Designing a nanobody against a VapC toxin

The target is the TA system VapC family ribonuclease toxin from Brevibacterium.

Target sequence: MKTDELELPDANVLIALFHRGHVHHESAAAWFNEVRRFATTPFTESAFLRLAMNPKIAGTAVGMADARRSLGSLRADSRWAFLEDDSSLVEPTVDLRGLGGYRQVTDYHLLNLIAGHDGWLATFDRKIAASLSQADRSLVRLLE

Starting nanobody, numbered sequentially along the chain: EVQLVESGGGLVQAGGSLRLSCVASGITKSNFWWAWYRQPPGNERDWVATITNRNRNYADSVKGRFTVSRDNAKNTLYLQMNSLEPEDTATYYCWDPVSPIWGQGTLVTVSS

Predicted starting complex, target first:
């Protein structure tokens, strides 16, 4: 049984993975090829479905049925795990002093969640990584 | 652009075997996800198998009977179907979730 380091890709990593024309597609694909264990949570699944159906992202309309099949393909991978959304920023385990504004709230929520599961947030966002305390920076795997 | 073309379907007796092919064109190095789905008459498309660079995954209903594989030099995905049963009767589709794009499908009919 392999030691599993659990990674939680944010919604942007998932979108990049499922959009061949995305500027970060190759980086997301490389991450997916190397990751040993990864998760989705209700937040990232819902965000993925909403964004995958956005014509600006796909260039054409992608319907709910195909968006669900893409997510289903991810969930069918034997490395996949589901993380219940069981944390709250009212009871944080990560240092919130670096949270600079409303645009980072979801990222900090996901960090707080994955910290309770001995894993990392996989993200392209250098600003979230830079905002964290020294002790919390190990919670981020910055892709690219 | 990206196109997927399935072939190899046909009529086969229960207990028999078929090998389906899906030839891809327009796909680049990030060709890490391919899947087979099937649509039984009057039903929705059901997942059958997925192949990635890391692993292969199967629906419970086909484990041990079906094998997915690929030949990257030919840009071809395969589905080897053994011990076919009448409930395997369906149109089989190749799916690239990254594009995303469906193939046109190939009909498999399993008679008893």
């Amino acid at each position: 049984m392999k030691t599993d380091e659990l990674e939680l890709p944010d919604a942007n990593v998932l979108i990049a993975l499922f959009h061949r024309g995305h500027v970060h597609h190759e980086s997301a694909a490389a991450w997916f090829n190397e990751v040993r264990r990864f998760a989705t949570t209700p937040f990232t699944e819902s965000a993925f479905l909403r964004l995958a159906m956005n014509p600006k992202i796909a260039g054409t309309a992608v319907g709910m049925a195909d968006a669900r099949r893409s997510l289903g393909s991810l969930r069918a991978d034997s490395r996949w795990a589901f993380l219940e959304d069981d944390s709250s920023l009212v009871e944080p385990t990560v240092d919130l002093r670096g949270l600079g504004g409303y645009r980072q709230v979801t990222d900090y929520h996901l960090l707080n969640l994955i910290a309770g599961h001995d894993g990392w947030l996989a993200t392209f966002d250098r600003k979230i990584a830079a905002s964290l305390s020294q002790a919390d920076r190990s919670l981020v795997r910055l892709l690219e | 652009e990206v196109q997927l073309v399935e072939s190899g379907g046909g009529l086969v007796q229960a207990g028999g075997s078929l090998r389906l092919s899906c030839v891809a064109s327009g796909i680049t190095k990030s060709n890490f996800w391919w899947a087979w789905y099937r649509q039984p008459p009057g039903n929705e498309r059901d997942w059958v198998a997925t192949i990635t660079n890391r692993n292969r995954n199967y629906a419970d209903s086909v484990k041990g009977r079906f094998t997915v594989s690929r030949d990257n030099a030919k840009n071809t995905l395969y589905l080897q179907m053994n011990s076919l049963e009448p409930e395997d009767t369906a149109t089989y589709y190749c799916w690239d979730p990254v594009s995303p794009i469906w193939g046109q499908g190939t009909l498999v009919t399993v008679s008893s």

Every structure and effect on binding here is a computed prediction, presumably a reasonable guess, but never a measurement.

1. Q: The binder's W95, in CDR3, lies against target R69. What does W95E do?

A: It is expected to hurt, so the starting design remains the incumbent. E95 still touches R69 and adds a salt bridge, but binder V98 loses its backbone hydrogen bond to target R20. Charge pairing apparently cannot replace the broad tryptophan ring.

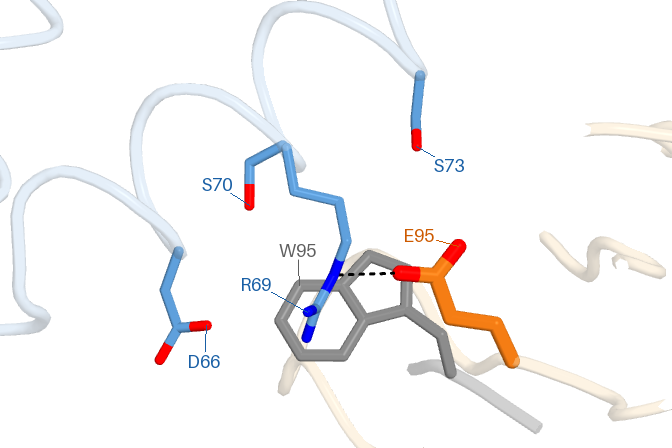
W95E near target D66, R69, S70 and S73, with the old side chain gray, the new one orange and target residues blue. The close-ups each come from a single predicted structure, whose polar contacts are dashed; the text goes by what most predictions agree on, which may be fewer bonds.

2. Q: In CDR1, W33 touches target F18, F32, S73 and L74, while W95 meets target R69. How does W33F/W95K fare?

A: The predicted loss is large. The binder can no longer be placed reliably, so its contacts are unknown. A smaller ring may underfill the hydrophobic patch, and lysine may repel R69.

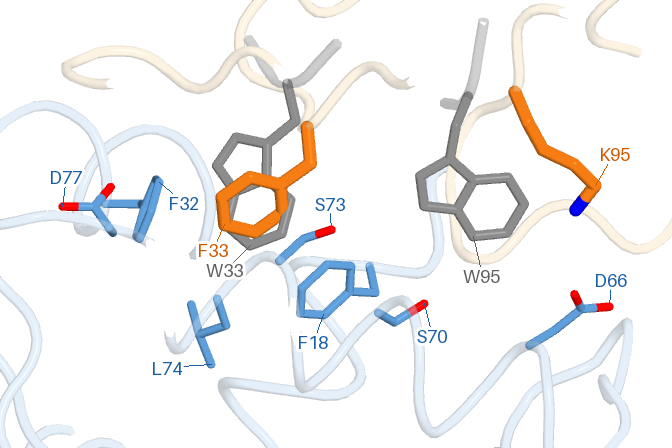
W33F/W95K, with target residues including F18, F32, S73 and L74.

3. Q: In CDR1, S30 hydrogen-bonds to target H25, and the binder's F32 rests on target L17, H25, A29 and F32. What comes of S30L/F32L?

A: The variant is about level with the incumbent, which stays. L30 has no lasting contact, and L32 keeps the old partners except H25. A new salt bridge from binder K29 to target E26 may offset these losses.

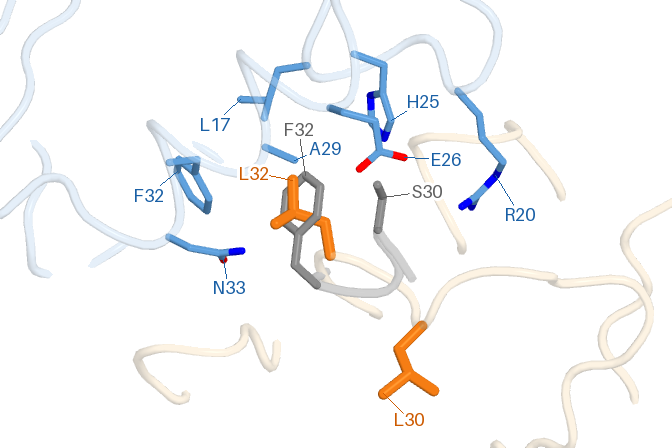
S30L/F32L, with target residues including L17, H25, E26, A29 and F32.

4. Q: N53 in CDR2 touches target N33, and P97 in CDR3 touches target F18. What is the effect of N53R/P97A?

A: The predicted effect is negative. Both new residues keep those partners, but binder F32 loses target L17, H25 and A29. The cost may be indirect, and cannot be assigned to either mutation here.

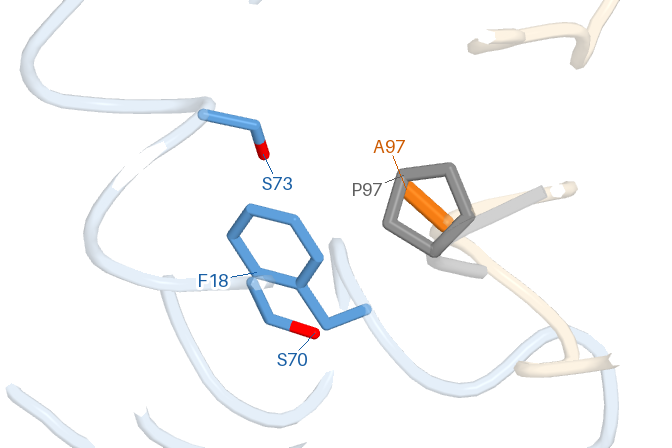
P97A beside target F18, S70 and S73.

5. Q: In CDR3, V98 lies against target R20, their backbones hydrogen-bonded, and P100 touches target V62. What happens with V98I/P100I?

A: This variant is superior by the score and becomes the incumbent. I98 gives up the backbone bond but touches target F18, R20 and H25, while I100 meets target D66. Binder P97 trades F18 for target S70 and S73. Broader nonpolar contact plausibly helps, though neither mutation is tested alone.

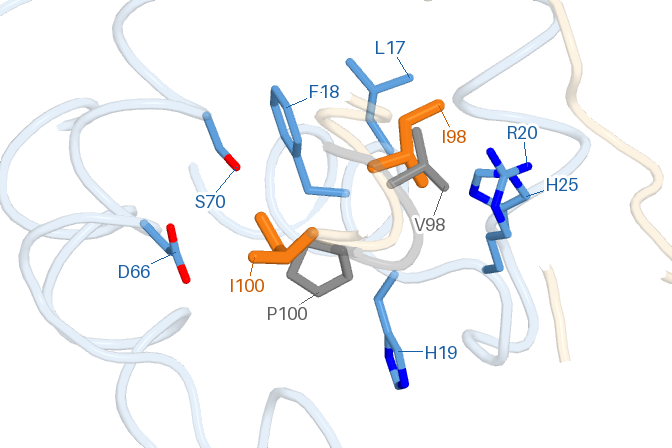
V98I/P100I, with target residues including F18, R20, H25 and D66.

6. Q: The binder's S30 backbone and S99 now both hydrogen-bond to target R20. Where does S30R/S99H lead?

A: To a large predicted loss. R30 finds no steady partner. H99 bonds to and leans on R20, but binder D96 loses its salt bridge there. Histidine may crowd that site, or the added positive charge may be unwelcome.

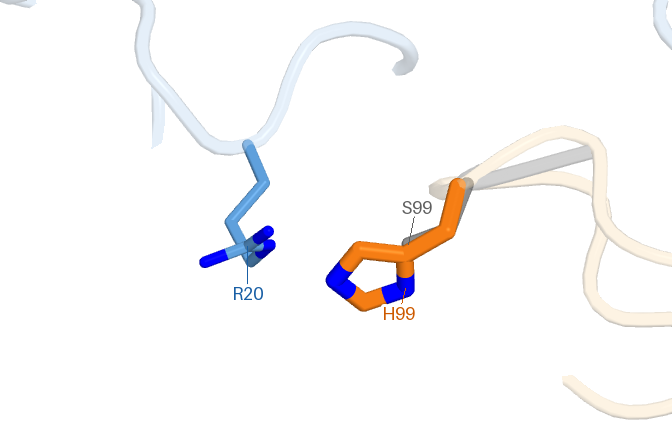
S99H beside target R20.

7. Q: Binder F32 contacts target L17, A29, F32 and N33, and N55 in CDR2 hydrogen-bonds to target D77 and S78. What about F32P/N55G?

A: It is far inferior by the score. P32 reaches only target F32, and G55 makes no stable contact. Lost packing, lost hydrogen bonds and altered loop flexibility could all contribute.

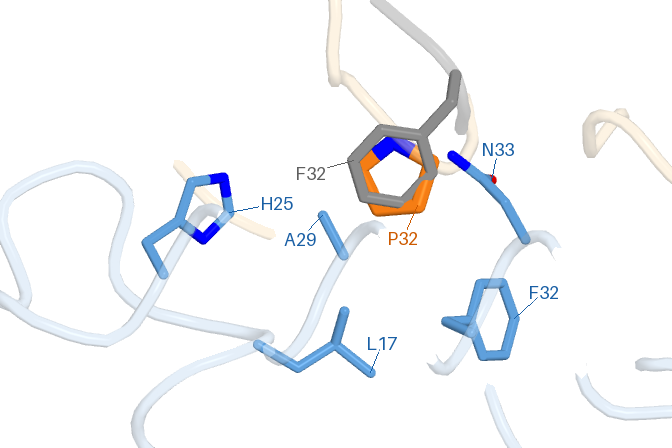
F32P near target L17, H25, A29, F32 and N33.

8. Q: W34 in CDR1 has no consistent contact with the target. How does W34L compare?

A: It brings a predicted gain and joins V98I/P100I in the incumbent. L34 has no steady contact either, so it probably acts by repositioning the loop. The binder's S30 backbone now bonds to target N33, its N31 bonds to target H25, and its I98 reaches target H19. Meanwhile, binder F32 leaves target L17, A29 and F32.

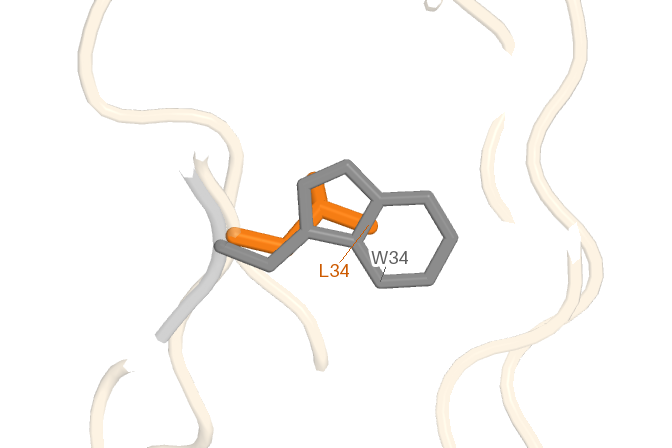
W34L, with no target residue close enough to draw.

9. Q: Binder S30 bonds through its backbone to target N33, while N57 in CDR2 touches target D77 and hydrogen-bonds to the target's S78 backbone. What does S30D/N57S do?

A: It is expected to hurt badly. D30 keeps the backbone bond, but S57 loses its hold, and framework W47 leaves target A76. Serine is probably too short to span the gap.

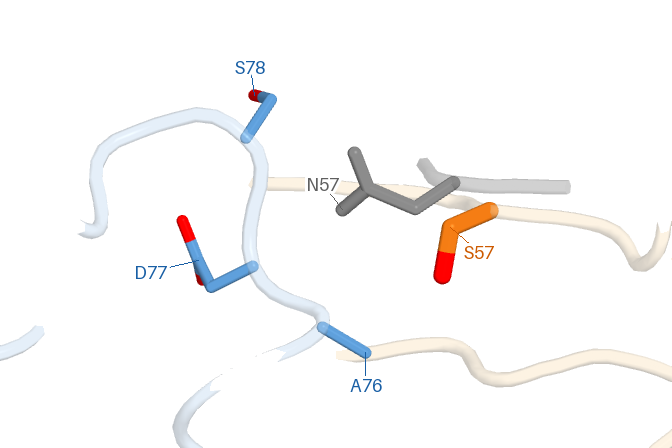
N57S beside target A76, D77 and S78.

10. Q: Binder P97 touches target S73 and bonds through its backbone to target S70, as S30 does to target N33. How does S30D/P97A fare?

A: The predicted effect is strongly negative. Both backbone bonds survive, but A97 misses S73, and binder N57 shifts its bond from target S78 to A76. Removing proline's ring may loosen CDR3, while the share of S30D is unclear.

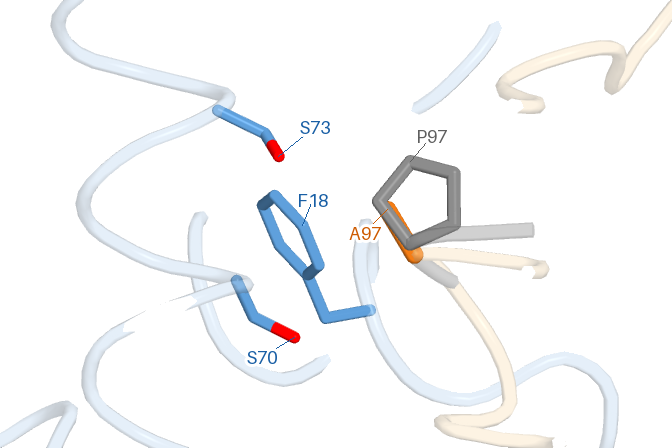
P97A near target F18, S70 and S73.

11. Q: What does N57S do alone, at the position that holds target D77 and S78?

A: It is inferior by the score. S57 again has no lasting contact, supporting the idea that asparagine's reach matters. The loss is milder than in variant 9, which suggests that S30D adds a cost there.

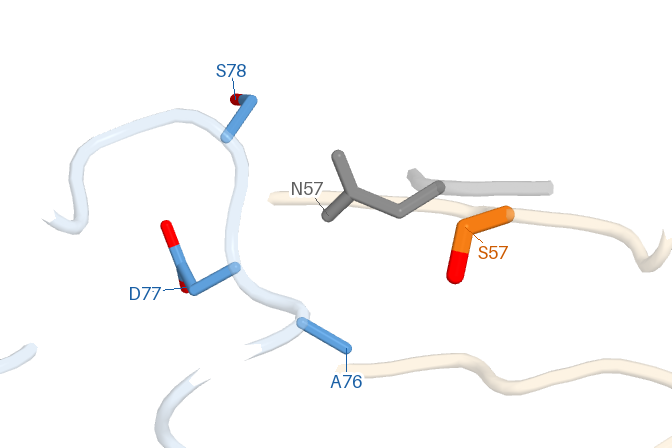
N57S near target A76, D77 and S78.

12. Q: And P97A alone, replacing the proline that meets target S70 and S73?

A: A large predicted loss follows. The S70 bond persists, but the S73 contact goes, as do the links from binder W47 to target A76, N53 to target N33, and N57 to target S78. Proline probably supplies both packing and a rigidity that steadies the wider interface.

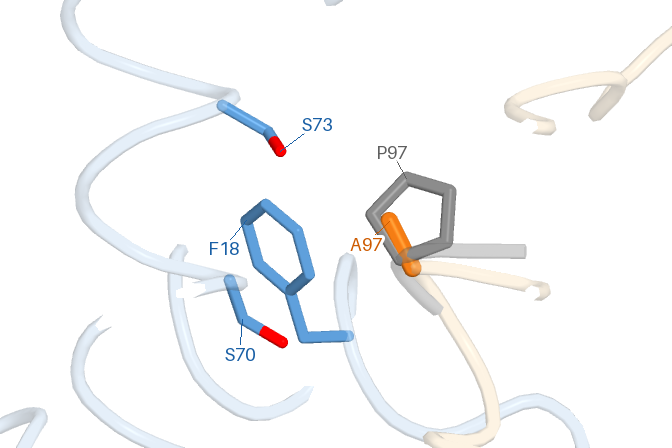
P97A with target F18, S70 and S73.

13. Q: Binder N53 sits against target N33. What happens with N53R by itself?

A: By the score, it is far inferior. R53 still touches N33, and the contacts do not explain the drop. One possibility is repulsion, since the binder's neighboring R54 already lies near target R36 and R79.

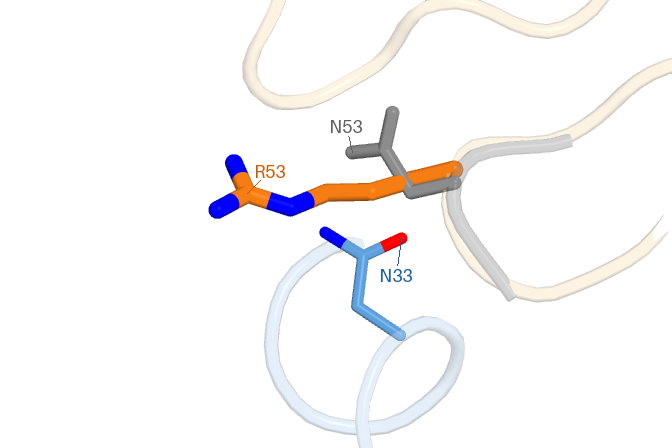
N53R beside target N33.

14. Q: Binder N55 bonds to target D77 and S78, and P97 meets target S70 and S73. What comes of N55S/P97A?

A: The pair is expected to hurt. S55 only grazes D77, and A97 keeps just the S70 bond, so both may weaken the fit. Yet the loss is smaller than with P97A alone, a sign that effects do not simply add.

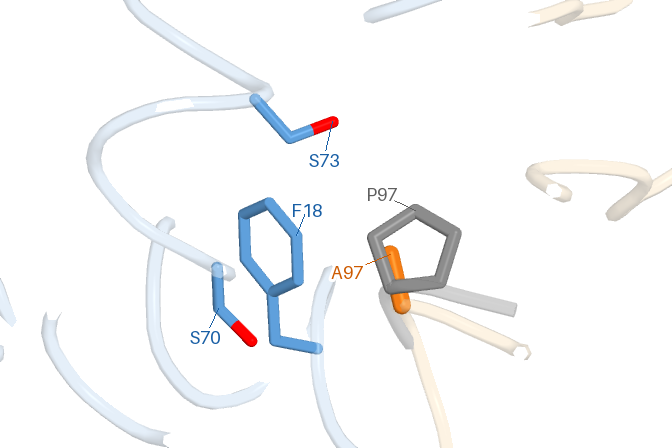
P97A alongside target F18, S70 and S73.

15. Q: Binder N57 rests on target D77 and bonds to the target's S78 backbone. How does N57L compare?

A: Its predicted effect is negative. L57 merely brushes target A76. Leucine is similar in size to asparagine, but its side chain cannot hydrogen-bond, so this position seems to need polarity as well as reach.

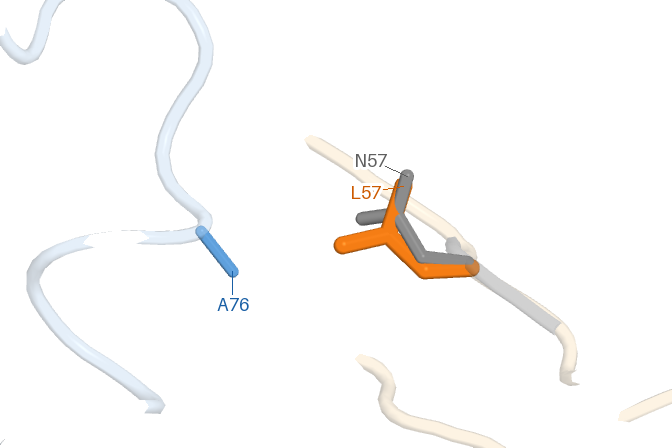
N57L near target A76, with the old binder laid onto the new pose.

16. Q: In CDR2, N53 touches target N33, and N55 bonds to target D77 and S78. What is the effect of N53R/N55S?

A: The predicted loss is large. R53 stays on N33, while S55 bonds to D77 but not S78. N53R is comparably costly alone, so it may account for much of the result.

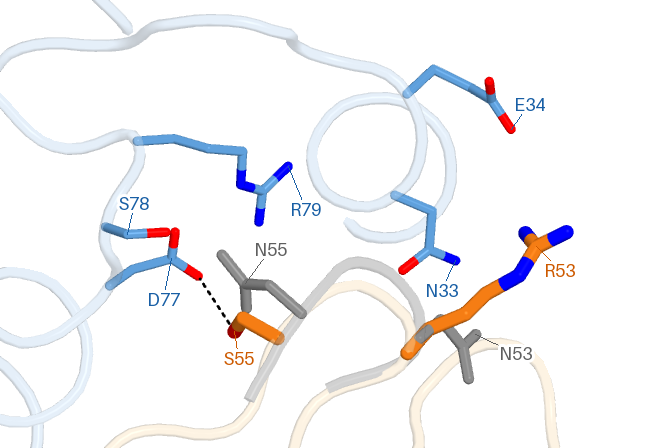
N53R/N55S with target N33, E34, D77, S78 and R79.

The best design overall is variant 8, carrying W34L/V98I/I100 in place of the starting W34, V98 and P100. It is superior to the start by the score, and its interface is predicted with moderate confidence.

Final sequence: EVQLVESGGGLVQAGGSLRLSCVASGITKSNFWLAWYRQPPGNERDWVATITNRNRNYADSVKGRFTVSRDNAKNTLYLQMNSLEPEDTATYYCWDPISIIWGQGTLVTVSS

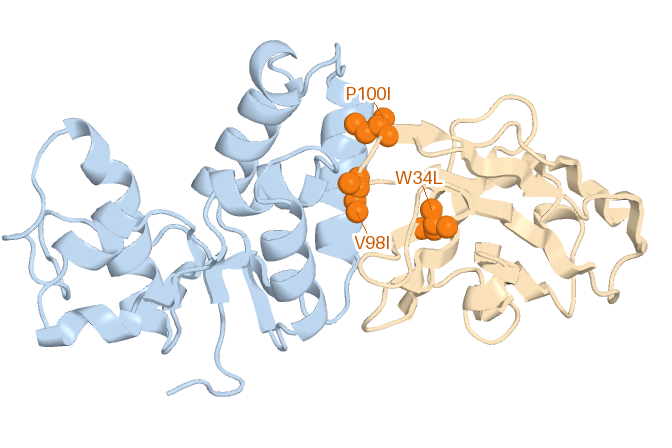
The final complex, with the target pale blue, the binder pale orange and the side chains that differ from the start as orange spheres.

What does this target want from a binder? The predictions favor large hydrophobic side chains: W33 on target L17, F18, F32 and L74, W95 against target R69, and the jointly introduced I98 and I100, the first by target F18 and H25, the second by target V62 and D66. They also favor a rigid P97 against the target helix bearing S70 and S73, and leucine over tryptophan at binder position 34, which seems to act indirectly.

Among polar residues, they favor keeping the CDR2 asparagines: N53 on target N33, and N57 and, less certainly, N55 on target D77 and S78. Binder D96 and S99 engage target R20.

The predictions argue against alanine at binder position 97, arginine at 53, serine or leucine at 57, and glutamate at 95, even with its salt bridge. Lysine at 95 and charged residues at 30 also look unfavorable, though they appear only alongside other mutations.